A tyrosine on a β-strand stands out in the largely helical binding site on GrpE from Pseudomonadota, the target of this 63-residue minibinder. All structures and binding outcomes were computed, not measured.

Target sequence: MNDKDKNGHQEQEQALDDAVEEMNSEQDDSAEVDVEKLQAELAEAKEKFVRAHAEMENVRRRADNEVSKARKFAIEKFAAELLPVKDSLELASSVEIADDNAEALEKMREGLELTLKMLEKAFEKFNVEELNPAAGEQLDPEAHQAMGTMESDEHEHNQVVNVVQKGYRLNDRLLRPAMVMVARKSG

Starting binder: MSEERREAIRRVRREMREAKRELRRAEEEFEEADGDDMEEALLRFVDAMKNLAALMAEYLELA

Predicted starting complex, target first:
């Protein structure tokens, strides 16, 4: 009885295995053709995806390079407008002044006023904004960078105490943040 | 004119000479800068000009 029951189970299992093997063989012949076609189509799709992704990265890289070139060109054009401003400033500063020489002082004053107007015009032409926050102004992370803290009785935590170095935007692009010291609350 | 004012004038004149040298250095550095260094060099050039202008204004107040 145990051998027959075991043999019956084995025969039933063998018949099932044969049916599964035959079903797999028929499905493998038809599915092997369909599977090979699908695998080839998948491989082709993957290859097209990789190629398209690489082309998109190349386009992105070229676009980034063109933006960089435009930024460099804008910087160079602004700098060129500063050269006559620098020349005027050097000329005005070269005036030698002895005691009681009002004429030399007036020449220096006039030269300085002209130079500052020229600098203002250059800033306006290129949309250059000076970032120079007032004492007591709240730190703006998009325009300012705290270099350290100072104890202050006059200001609240993270308010600007003084500006260490002015910042600048050119055409709304931050070139350099204002470098500031901020208040640390006592206690 | 007081001695204190004269000493301030001498200090400012000395600082102006130093600022003029810095302005020349900053201009030269900008002219030689390329690539990523251009923006920093430009801002140093602007800073140098503004510093000299501020010293000249201080001198004109003292004189």
């Amino acid at each position: 009885m145990n051998d027959k029951d075991k043999n019956g189970h084995q025969e039933q299992e063998q018949a099932l295995d044969d049916a599964v093997e035959e079903m797999n063989s028929e499905q493998d012949d038809s599915a092997e053709v369909d599977v090979e076609k699908l695998q080839a189509e998948l491989a082709e799709a993957k290859e097209k995806f990789v190629r398209a992704h690489a082309e998109m990265e190349n386009v992105r890289r070229r676009a980034d390079n063109e933006v960089s070139k435009a930024r460099k060109f804008a910087i160079e054009k602004f700098a060129a407008e500063l050269l006559p401003v620098k020349d005027s400033l050097e000329l005005a500063s070269s005036v030698e002044i002895a005691d009681d020489n009002a004429e030399a002082l007036e020449k220096m004053r006039e030269g300085l006023e002209l130079t500052l107007k020229m600098l203002e015009k250059a800033f306006e032409k290129f949309n250059v904004e000076e970032l120079n926050p007032a004492a007591g102004e709240q730190l703006d992370p998009e325009a300012h960078q705290a270099m350290g803290t100072m104890e202050s009785d006059e200001h609240e935590h993270n308010q600007v105490v003084n500006v260490v170095q002015k910042g600048y935007r050119l055409n709304d692009r931050l070139l350099r943040p204002a470098m500031v010291m901020v208040a640390r609350k006592s206690g | 004119m007081s001695e204190e004012r004269r000493e301030a004038i001498r200090r400012v004149r000395r600082e102006m000479r130093e600022a003029k040298r810095e302005l020349r250095r900053a201009e030269e550095e900008f002219e030689e800068a390329d690539g990523d260094d251009m923006e920093e060099a430009l801002l140093r050039f602007v800073d140098a000009m503004k510093n000299l202008a501020a010293l000249m204004a201080e001198y004109l107040e003292l004189a």

The binder's second helix supplied most contacts. Each design introduced replacements into the reference, the best binder so far.

## Design 1: E39Q+A53I

In helix 2, E39 formed a salt bridge with target R173, and A53 grazed target L89, L112 and L116. Introduced together, the replacements improved predicted affinity and were kept. Q39 hydrogen-bonded to target R71 and the L175 backbone, while I53 packed against those leucines, probably filling space that alanine left empty.

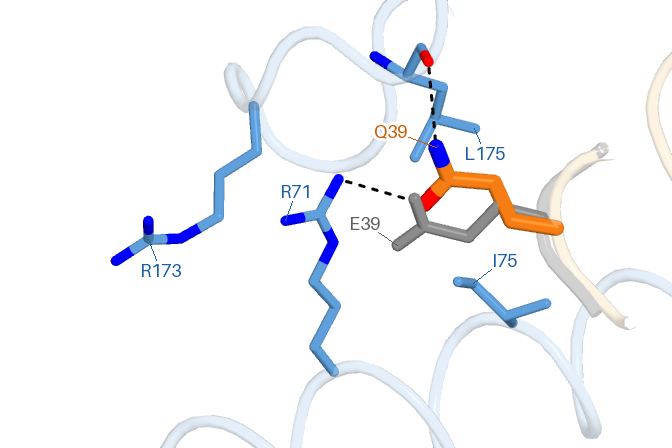
E39Q with target R71, I75, R173 and L175 (old side chain gray, new orange, target blue). Only one of the repeated predictions is pictured each time, with dashes for its possible hydrogen bonds; some don't hold up in repeat predictions, and the text doesn't count them.

## Design 2: R24H+E27H+M38Q

In helix 1, R24 had no steady partner, and E27 paired with target K86 close to E90. M38, in helix 2, touched target I75 and E76. The modelled complex was far tighter, and this design became the reference. H24 grazed target K86 and E90, H27 met L83 and K86, and Q38 hydrogen-bonded to E76. Relieving repulsion from E90 may have contributed.

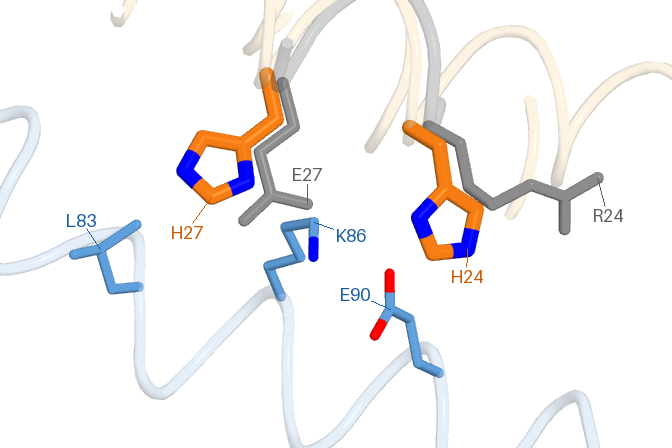
E27H+R24H with target L83, K86 and E90.

## Design 3: L43Y+M49W

In helix 2, L43 touched target Y168, L175 and R176, and M49 touched target V85, K86 and L89. The replacements greatly weakened predicted binding and were dropped. No reliable pose emerged, possibly because the larger rings did not fit.

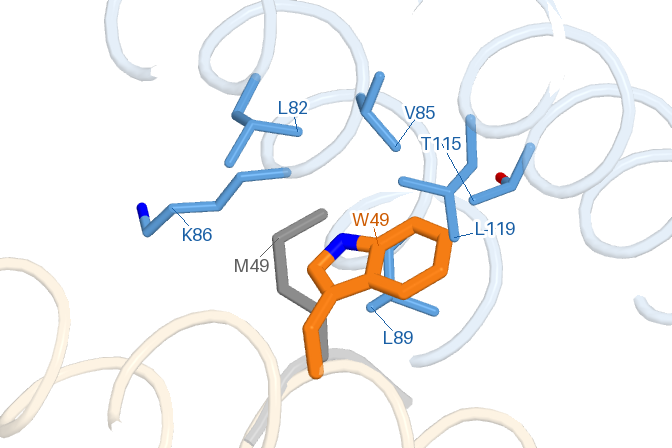
M49W overlaid on the reference pose, with target L82, V85, K86, L89, T115 and L119.

## Design 4: I9L+L42P

I9 lacked a steady partner, whereas L42 rested against target I75, F78 and A79. This binder was predicted to engage far less tightly than the reference. It could not be placed confidently, perhaps because proline disrupted helix 2.

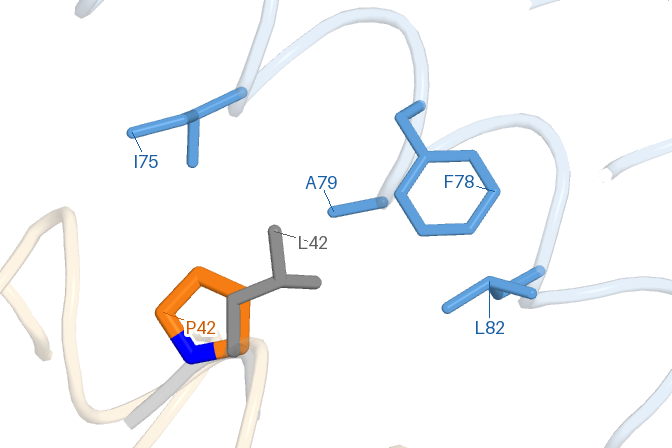
L42P overlaid on the reference pose, with target I75, F78, A79 and L82.

## Design 5: K20N+D47E+L52V

K20 hydrogen-bonded to the target's S93 backbone, D47 formed a salt bridge with target R176, and L52 touched target L89. The variant was predicted to be strongly affinity-lowering. Its pose was uncertain, though altered side-chain reach could have disturbed any of these contacts.

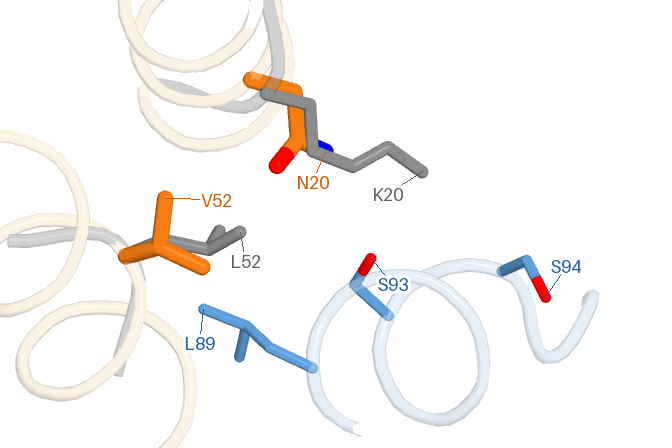
K20N+L52V overlaid on the reference pose, with target L89, S93 and S94.

## Design 6: R13F+D47N

R13 hydrogen-bonded to the target's I97 backbone, and D47 paired with target R176. The replacements severely compromised computed affinity, leaving no dependable pose. Phenylalanine's side chain cannot donate a hydrogen bond and asparagine is uncharged, so either change may have mattered.

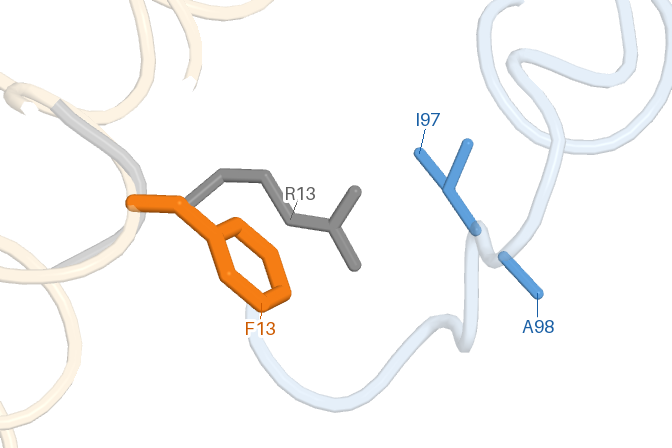
R13F overlaid on the reference pose, with target I97 and A98.

## Design 7: V46M+L52F

V46 touched target Y168, and L52 touched target L89. The modelled complex was far weaker than the reference. M46 additionally reached target F78 and F123, and F52 reached S93, but binder K20 lost its hold on S93. The added bulk may have displaced neighbouring contacts.

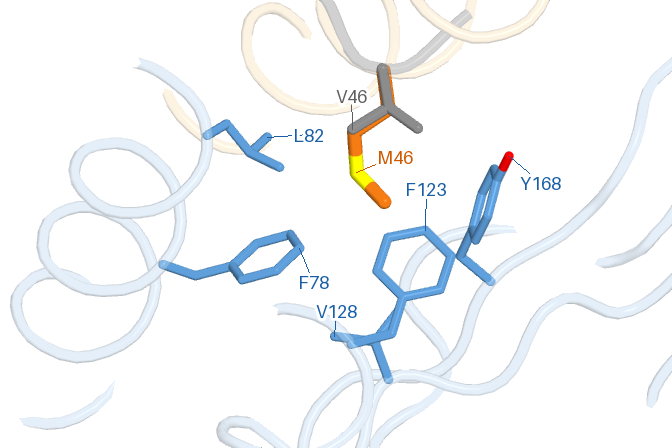
V46M with target F78, L82, F123, V128 and Y168.

## Design 8: K20T+F30Y

In helix 1, K20 held target S93, and F30 lay against target I75 and A79. The replacements greatly weakened predicted binding. T20 only grazed S93, and binder Y30, Q38 and L42 all lacked contact with I75, suggesting looser seating of both helices.

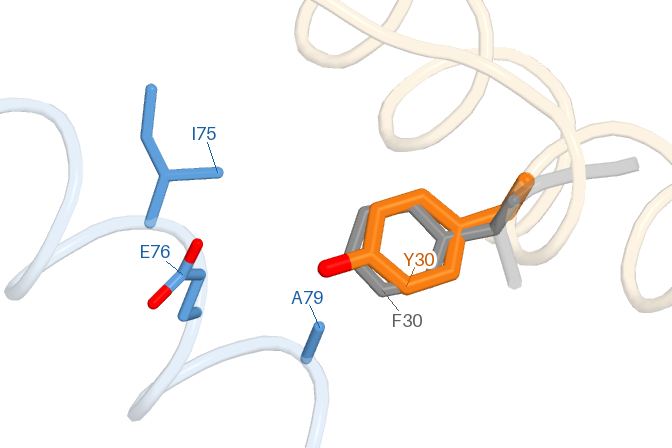
F30Y with target I75, E76 and A79.

## Design 9: Q38L+L52I

Q38 touched target I75 and hydrogen-bonded to E76, while L52 met target L89. This binder was expected to engage less tightly than the reference. L38 packed against target K72, I75 and E76, and I52 retained L89. Losing the hydrogen bond, or binder M56's contact with target M108, may explain the decline.

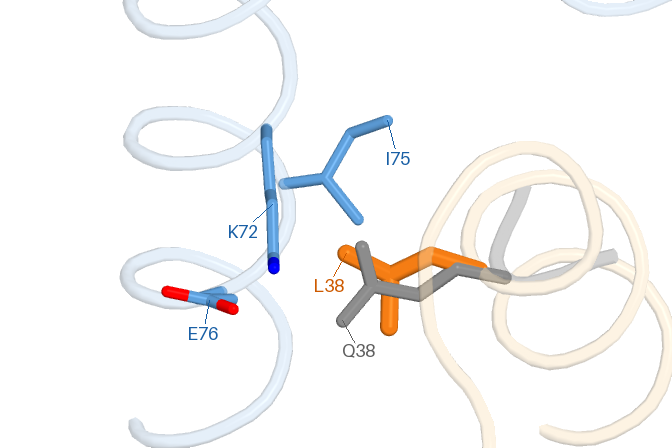
Q38L with target K72, I75 and E76.

## Design 10: H24K+H27M

H24 grazed target K86 and E90, and H27 touched target L83 and K86. The variant was computed to be strongly affinity-lowering. K24 had no steady partner, M27 kept the histidine's partners, and binder Q38 and F45 lost some packing. These modest changes did not explain so large a drop.

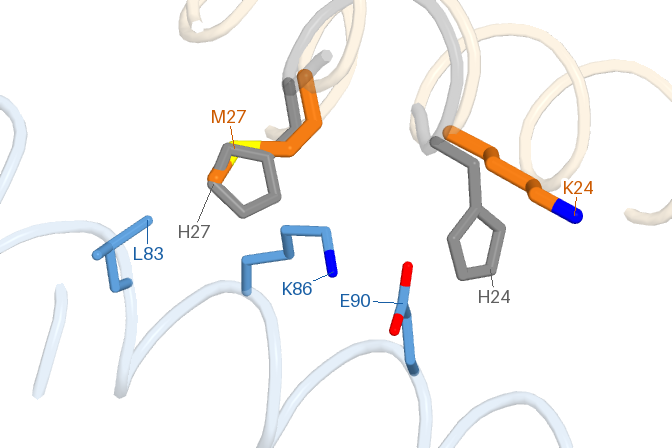
H27M+H24K with target L83, K86 and E90.

## Design 11: Q39E+L43F

Q39 hydrogen-bonded to the target's L175 backbone, and L43 touched target Y168, L175 and R176. The replacements compromised predicted affinity. F43 kept those partners, while E39 traded the backbone bond for a salt bridge with target R173, possibly a poor exchange.

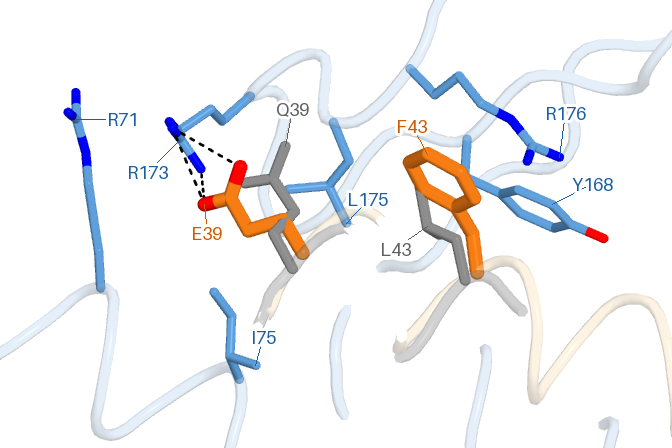
Q39E+L43F with target R71, I75, Y168, R173, L175 and R176.

## Design 12: V46I+M49I

In the reference, still design 2, V46 touched target Y168, and M49 touched target V85, K86 and L89. The modelled complex was tighter, and both replacements were kept. I46 added target F78, while I49 packed only against target L82. Compact, branched side chains may have fitted this hydrophobic patch better.

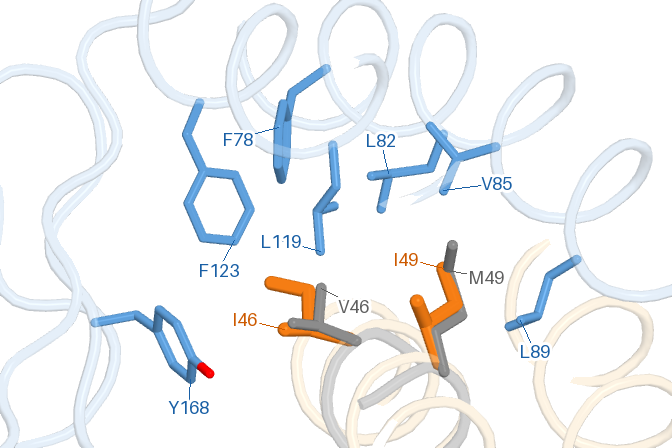
M49I+V46I with target F78, L82, V85, L89, L119, F123 and Y168.

## Design 13: L43M+L60Y

L43 touched target Y168, L175 and R176, and L60, late in helix 2, touched target L105, M108 and R109. The replacements weakened predicted binding and were dropped. Both positions kept their partners and Y60 added target I97 and L112, so the contacts did not explain the loss.

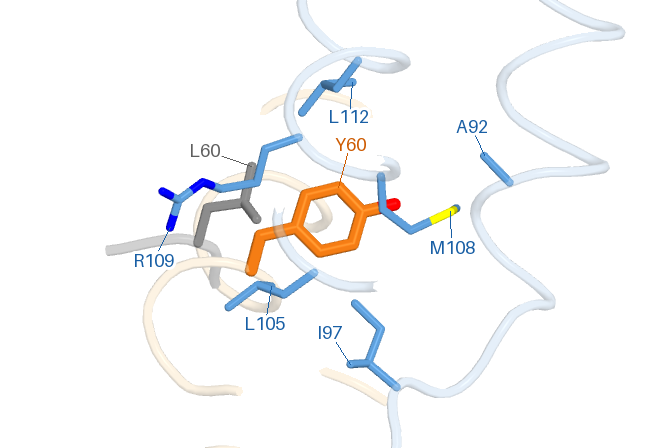
L60Y with target A92, I97, L105, M108, R109 and L112.

## Design 14: F30M+Q39D+I49F

F30 touched target I75 and A79, Q39 hydrogen-bonded to target R173 and the L175 backbone, and I49 met target L82. This binder was predicted to engage less tightly than the reference. M30 lost I75, D39 exchanged the backbone bond for an R173 salt bridge, and F49 added target V85, K86 and L89. The losses, or crowding by the ring, may have outweighed the gains.

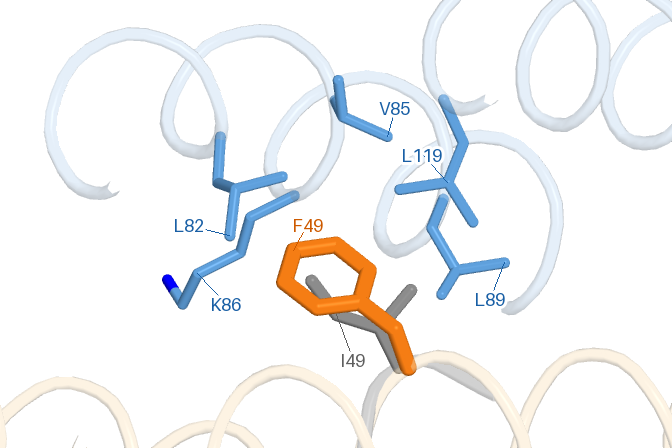
I49F with target L82, V85, K86, L89 and L119.

## Design 15: K20E+L23F

In helix 1, K20 touched target S93, and L23 touched target K86. The variant was predicted to be strongly affinity-lowering and gave no reliable pose. Negative charge near target E90, or the ring's bulk, could have been responsible.

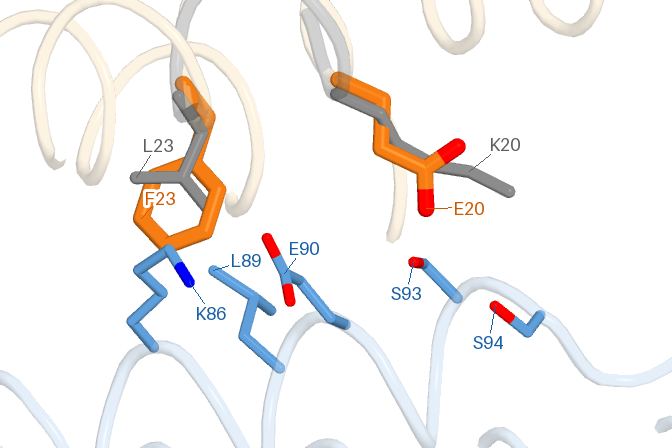
L23F+K20E overlaid on the reference pose, with target K86, L89, E90, S93 and S94.

## Design 16: L23F+A63T

L23 rested on target K86, and the terminal A63 on target L105. The replacements severely compromised computed affinity. T63 retained L105 and F23 added target L89 and E90, but binder H27, F30 and Q38 lost contacts. The ring may have shifted helix 1.

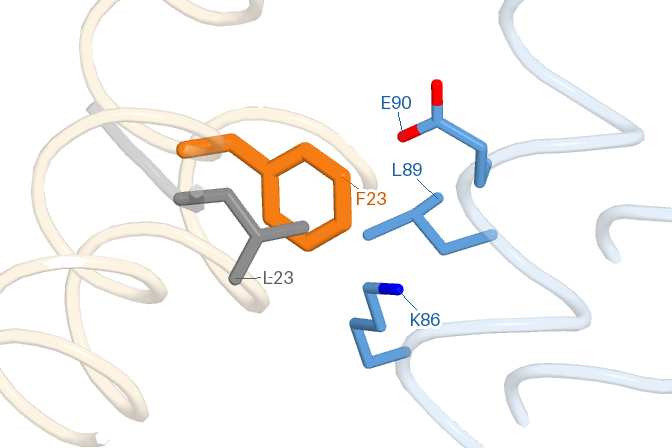
L23F with target K86, L89 and E90.

## Design 17: L52I+M56L+L60E

L52, M56 and L60 covered a largely hydrophobic target surface including L89, L105, M108 and L112. The modelled complex was far weaker than the reference, with no trustworthy pose. Burying a charge at binder position 60 was a plausible cause, though not an isolated one.

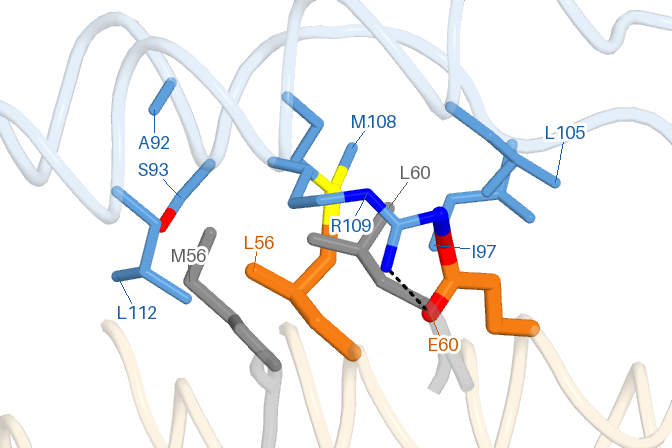
M56L+L60E overlaid on the reference pose, with target A92, S93, I97, L105, M108, R109 and L112.

## The resulting binder

Design 12, carrying R24H+E27H+M38Q+E39Q+V46I+M49I+A53I, was best overall. Its modelled interface was confident, and its predicted binding far exceeded that of the start.

Final sequence: MSEERREAIRRVRREMREAKRELHRAHEEFEEADGDDQQEALLRFIDAIKNLIALMAEYLELA

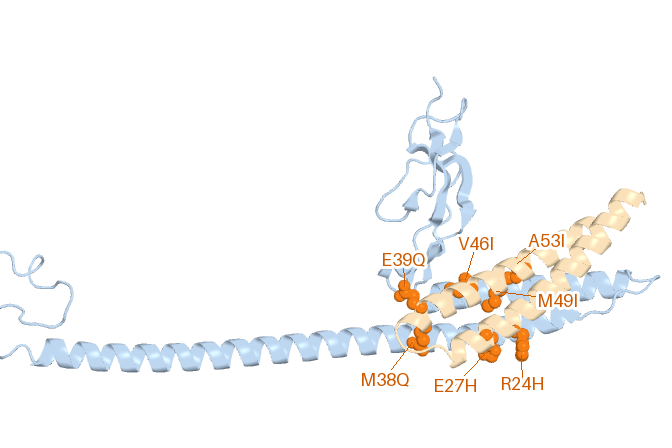
The final complex, with the target pale blue, the binder pale orange and side chains differing from the start as orange spheres.

Because replacements came in groups, preferences at single positions remained inferences. The predictions favored a hydrophobic face on binder helix 2: L42, F45, I46 and I49 around target F78, L82 and L83; L43 against target Y168; and L52, I53, M56, Y59 and L60 across the surface around target L89, M108 and L112. Helix 1 supported it through K20, L23, H27 and F30.

Among polar contacts, the predictions favored glutamine at binder positions 38 and 39, hydrogen-bonding to target E76 and the L175 backbone, and retained salt bridges from D47 to target R176 and from K50 to target E130. They disfavored designs with proline in helix 2, aromatic rings at binder positions 23, 43, 49, 52 or 60, or acidic side chains at 20, 27, 39 or 60.